# A nanobody on the surface of a HIT domain protein

The nanobody covers a patch of a HIT domain-containing protein from Actinomycetes where a helix lies beside strands, presenting mostly nonpolar side chains. Loops carrying aromatic and polar residues border this patch. All structures and binding effects described here are computed, and none is measured.

Target sequence: MFNHEPDGYRCPFCRVLAGIDDEANTQRDIVLRTADAAALIAPRWWPNNHGHVLVVPTAHHENLYDLPDRYGHAVHDVVRRVAVAMRDSYGCDGVSTRQHNEPAGDQDVWHHHVHVFPRYVGDDLHGSTPYERFVPG

Starting nanobody: QVQLQESGGGLVQPGGSLRLSCIASGRTSNLVNMGWFRQVPGKERTFVSGIYHLFDNTYYVNSVKGRFTISRDRAKNTVYLQMNSLKPEDTAVYYCAAENAPTGEVYWGQGTQVTVSS

The two are predicted to dock like this:
């Protein structure tokens, strides 16, 4: 519904979940996987919010509008698990989530994904821009 | 803010084993990952193995899969690299690295020499 993906779209999330690595996403970055959802260390990081995670349904659904309840629930459960793990592992002061739909909503990958950001007092997440993270190996 | 100290390097024959240790001290609660890199003189430092702190997921360069195992002890702030079936091409200085979550700063140890030769 209200789809923007081009014909023949090479979805980066479908590809990595199917075992196909590329420059942006590799199998190593899948840090949690259930039947219906997965969590990936993001390929681009905001300057003060490193290690943020993308949570995606394992099936291809472009946006929120057509996301079946099964996958919506699975994504939410994984988002919760990631957020708790971030508080425990990163020592962050809080957690923010963001989800974007359509070009005007700042969507740039045509597969539903929720960003989970570790937050720190004064981190200026909303006033900063992401960059390609250092990728070991 | 984070100091890394490697140990466990040495001289070993082909087919032998070594276990490297990396003890982290200082502000260790804010790390995204820790891992190992290695460097042959005159060459750039290359990735060997890493562990993401979020769920302790481990990852390896293809040339060491099945031979090397990374692990960590959260209570001791220590990451280990068990190196089995060592080959002469594994000869290098091995560096421990850690990446800070808030700033992305990468901390490095001083390195430990691993030499595999007959």

Residues are numbered sequentially along each chain, without an antibody numbering scheme. The binder's CDR2 lies across the helix and strands, CDR3 reaches the loops around target H50, and CDR1 sits near the helix end. Each trial edits the running best, initially the starting nanobody, and is compared with it.

## The strand edge and the rim

Trial 1, N57F in CDR2, is predicted to weaken binding greatly. Binder N57 rests against target V31 and hydrogen-bonds to its backbone, whereas the variant has no reliable pose. Phenylalanine cannot offer a side-chain hydrogen bond, and its ring may be too bulky here.

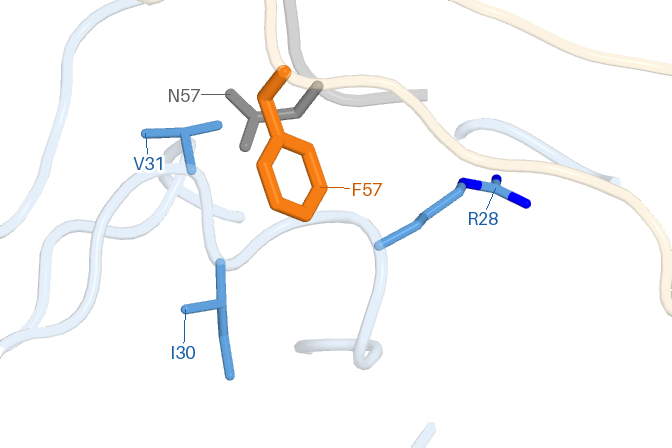
N57F beside target R28, I30 and V31, with the old side chain gray, the new one orange and target residues blue. The close-ups each come from a single predicted structure, whose polar contacts are dashed; a bond that most other predictions lack is treated as absent in the text.

Trial 2, S29T in CDR1, is predicted to be neutral. The serine only grazes target S89, Y90 and G91, while the threonine forms backbone hydrogen bonds with Y90 and G91. These bonds need no particular side chain and bring no evident gain, so S29 stays.

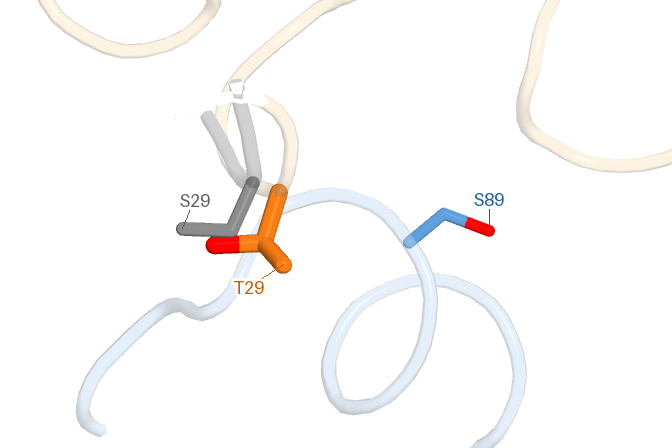
S29T near target S89.

Trial 3 combines P102R and V106W in CDR3 and is predicted to strengthen binding. Binder R102 keeps the proline's contact with target Y120 and adds a hydrogen bond to the V121 backbone. Where V106 has no lasting contact, tryptophan lies against target F134 and P136, and binder W108 now meets P136 too. Aromatic rings stack well on proline, but either edit could account for the gain. Both enter the running best.

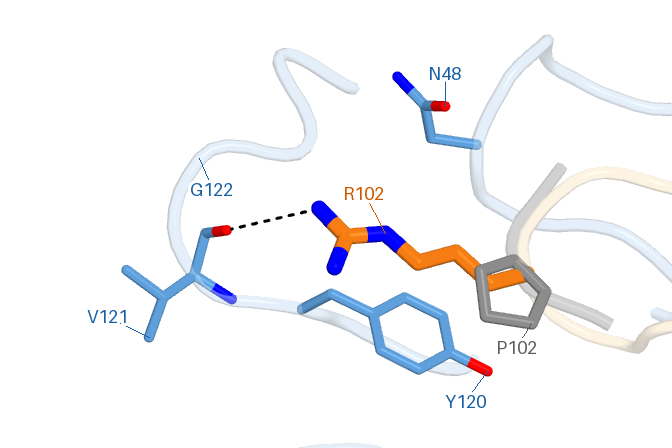
P102R with target N48, Y120, V121 and G122.

## The helix face

Trial 4, H53N in CDR2, is predicted to be strongly deleterious. Binder H53 hydrogen-bonds through its backbone to target S89, and with asparagine the complex cannot be modelled confidently. Asparagine has the same backbone atoms, so that contact does not explain the loss. The ring may fill space or support the loop's shape.

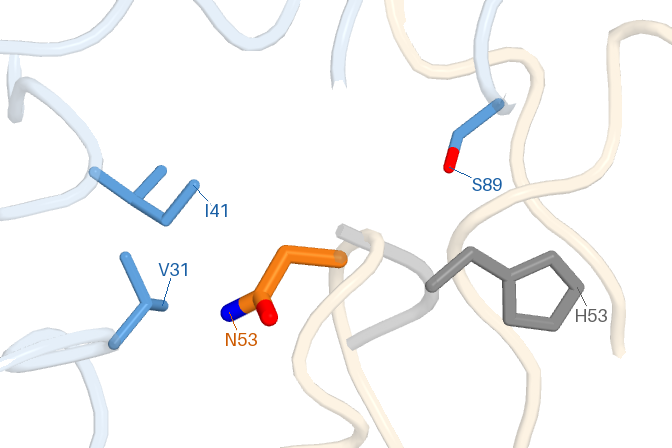
H53N laid onto the earlier design's pose, near target V31, I41 and S89.

Trial 5, L54W, is predicted to destabilize the complex severely. Binder L54 nestles against target A85, M86 and Y90, but no dependable pose emerges with tryptophan. Both residues are hydrophobic, which suggests that this site also selects for size and shape.

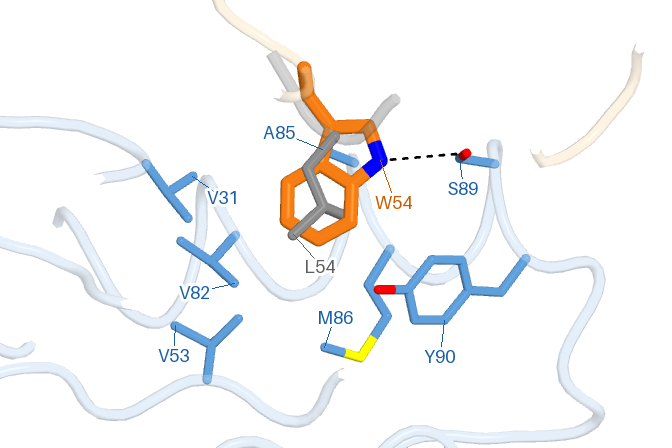
L54W among target V31, V53, A85, M86 and Y90.

In trial 6, F55I with R102V is predicted to weaken binding sharply. Binder F55 spans target V31 and L32 on the strand and V82 and A85 on the helix, while R102 engages Y120 and V121. The variant's placement is uncertain. Isoleucine may cover too little of the nonpolar patch, and valine lacks arginine's hydrogen-bonding groups, but the two effects cannot be separated.

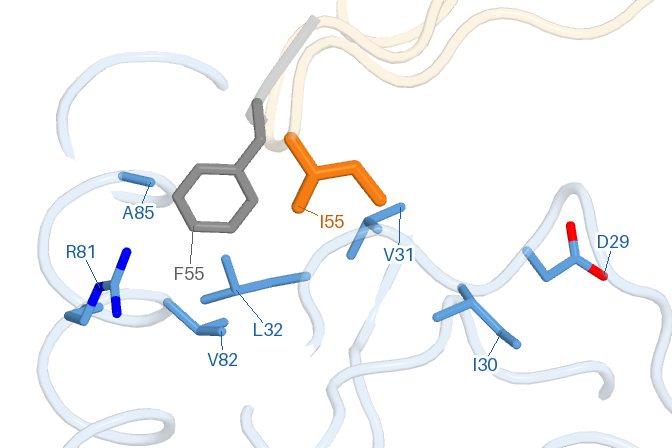
F55I laid onto the earlier design's pose, with target V31, L32, R81, V82 and A85.

Trial 7 makes F55T alone and is predicted to be highly deleterious, again leaving no trustworthy pose. This isolates the importance of binder position 55. A small, partly polar side chain probably cannot bridge strand and helix as the phenyl ring does.

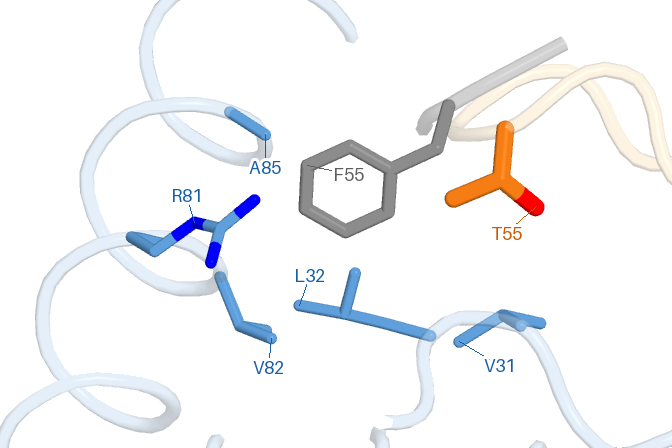
F55T facing target V31, L32, R81, V82 and A85.

## The bordering loops and the helix end

For trial 8, G104Y in CDR3, the predicted effect is neutral. The glycine's backbone hydrogen bond to target H50 gives way to ring contacts with H50, Y131 and F134. Binder N100 gains a backbone bond to H50, and W106 bonds to the F134 backbone. The gains may simply offset the loss, and G104 is retained.

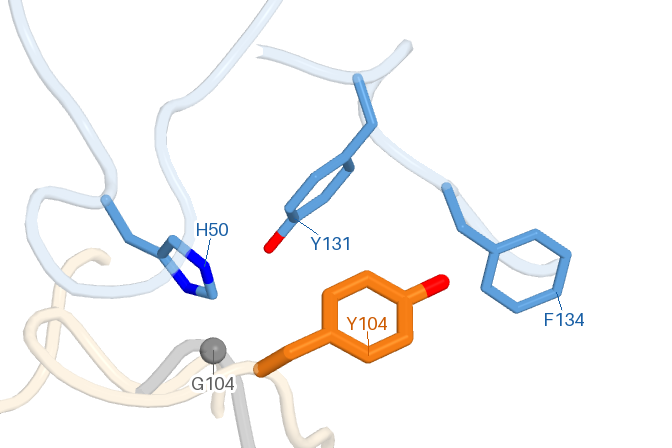
G104Y with target H50, Y131 and F134.

Trial 9, N33A in CDR1, is predicted to leave binding essentially unchanged. The asparagine only brushes target R133, and alanine has no persistent contact. Elsewhere, binder N30, F55 and Y59 gain contacts while A101 loses its backbone pairing with target H50. This side chain appears to contribute little, and the edit is not kept.

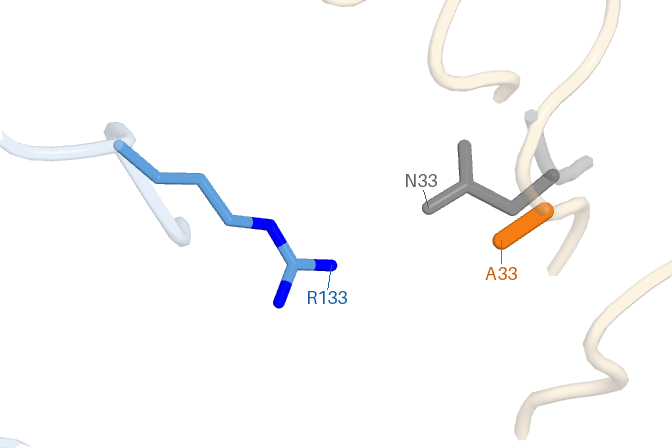
N33A near target R133.

Trial 10 pairs L31R in CDR1 with L54D in CDR2 and is predicted to destabilize the complex greatly. Binder L31 makes only glancing contact with target S89 and Y90, whereas L54 sits against the helix. No credible pose remains. Burying aspartate beside target A85 and M86 would be costly, although the arginine may share responsibility.

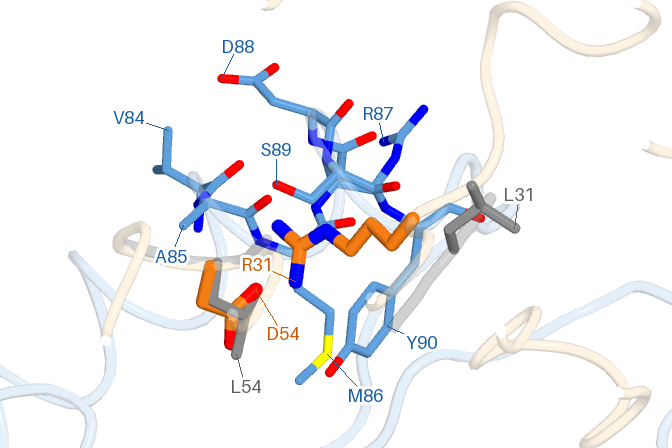
L54D and L31R laid onto the earlier design's pose, along target A85, M86, S89 and Y90.

Trial 11, G104R, is predicted to be neutral. Arginine leans on target Y131 in place of the glycine's bond to H50. Binder W106 adds contacts with target F134 and V135, while binder S29 loses a backbone bond to G91. Position 104 seems to have room for large side chains without rewarding them, and glycine stays.

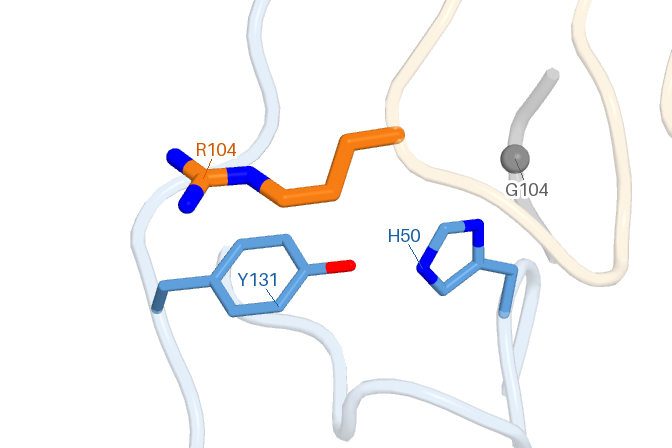
G104R with target H50 and Y131.

The edits of trial 12, L54S and A101P, are together predicted to weaken binding drastically, and the variant lacks a convincing pose. Serine would give up much of leucine's contact with the target helix. Binder A101 touches target Y90 and pairs with the H50 backbone, and proline would remove its amide hydrogen and constrain CDR3. Either edit could be at fault.

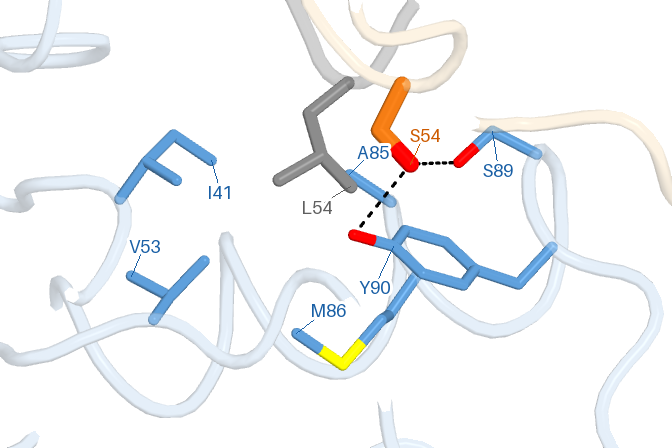
L54S with target I41, V53, A85, M86 and Y90.

## From the strand across to Y90

Trial 13, N57T, is predicted to be beneficial. Like asparagine, threonine touches target V31 and hydrogen-bonds to its backbone. Elsewhere, binder N30 bonds to the target Y90 backbone, Y52 settles against target D29 and F55 reaches R81, while binder S29 and A101 each lose a backbone pairing. The contacts give no clear reason for the gain, though threonine, unlike phenylalanine, is compact and retains a polar group. The edit joins the running best.

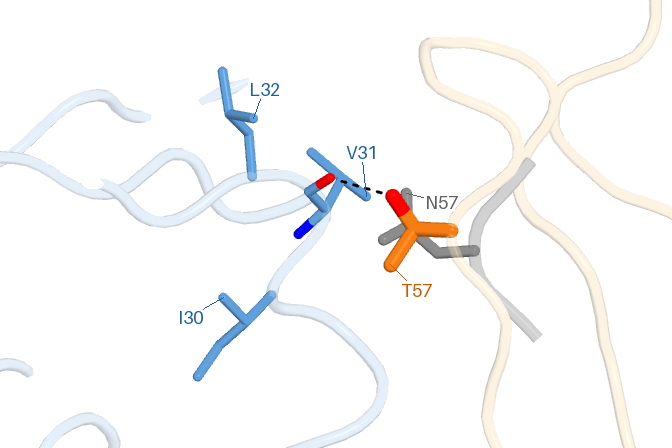
N57T beside target I30, V31 and L32.

Trial 14 brings together V32M in CDR1 and H53G in CDR2, with a large predicted weakening of binding. In the running best, binder V32 touches target Y90 and H53 bonds to S89, but the variant cannot be placed with confidence. Methionine may crowd Y90, or glycine may loosen CDR2. The latter would fit the H53N result, though neither edit is tested alone.

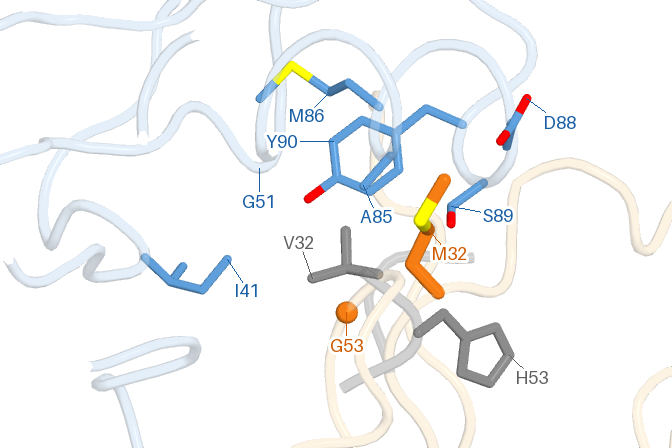
V32M and H53G laid onto the earlier design's pose, near target I41, G51, S89 and Y90.

Trial 15, A101V in CDR3, is predicted to stabilize the complex. Valine keeps alanine's backbone bond to target H50 and its contact with Y90, and now also presses against H50. Binder Y52 trades its contacts with target D29 for a hydrogen bond to Y90, Y59 reaches target Q27, and N30 loses its bond to Y90. The two added methyl groups plausibly fill space between H50 and Y90, and the edit is carried forward.

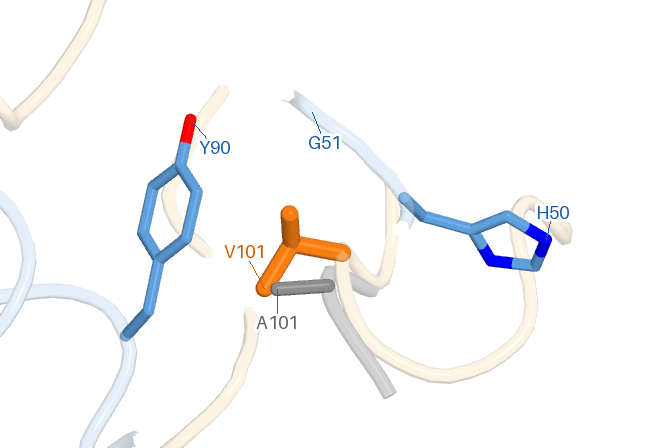
A101V with target H50, G51 and Y90.

Trial 16, Y52E with F55L in CDR2, is predicted to be strongly deleterious. Binder Y52 contacts target V31, I41 and Y90, whereas glutamate retains only V31. Leucine keeps target V31, L32 and A85 but loses the phenylalanine's reach to R81 and V82. The pose shifts, and despite new contacts with target I41 and S89, binder V32, F37 and F47 lose their hold on Y90, P136 and R28, respectively. Reduced nonpolar coverage is a likely cause, but it cannot be assigned to one edit.

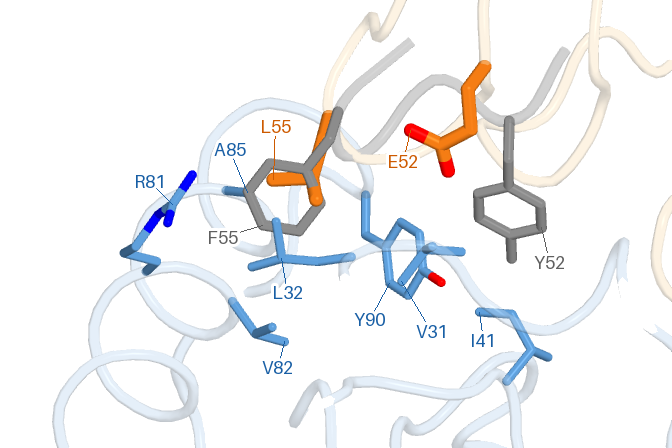
F55L and Y52E with target V31, L32, I41, R81, V82, A85 and Y90.

## The whole interface

The best design overall carries N57T, A101V, P102R and V106W. It is predicted to bind far more strongly than the starting nanobody, and its interface is modelled with confidence.

Final nanobody: QVQLQESGGGLVQPGGSLRLSCIASGRTSNLVNMGWFRQVPGKERTFVSGIYHLFDTTYYVNSVKGRFTISRDRAKNTVYLQMNSLKPEDTAVYYCAAENVRTGEWYWGQGTQVTVSS

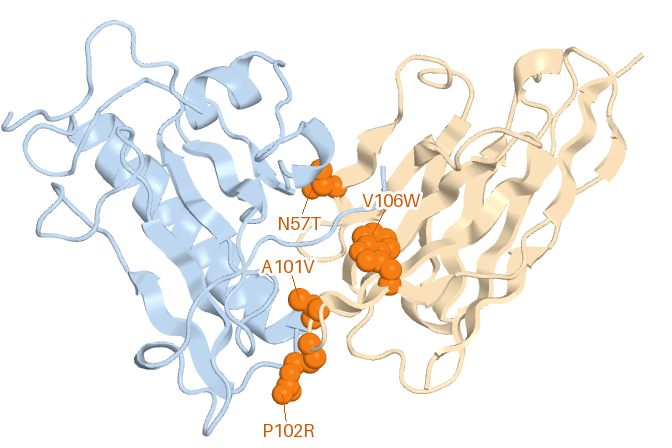
The final complex, with the target pale blue, the binder pale orange and the side chains that differ from the start as orange spheres.

The predictions favor a closely fitted CDR2 on this target. Binder L54 supplies a medium-sized aliphatic group against target A85, M86 and Y90, and F55 supplies a ring spanning strand and helix. Histidine is preferred at 53, and a small hydrogen-bonding residue at 57, with threonine the best of those tried. Y52 covers target V31, I41 and Y90, though its role is not isolated.

In CDR3, the predictions favor valine at 101, against target H50 and Y90, and the pair R102 and W106, which reach target Y120, F134 and P136. The edits tried at binder positions 29, 33 and 104 make little predicted difference, even when they add contacts. The changes to avoid are bulky rings at 54 or 57, asparagine at 53 and threonine at 55. Paired edits also argue, less conclusively, against polar residues at 54 and against giving up the rings at 52, 53 or 55.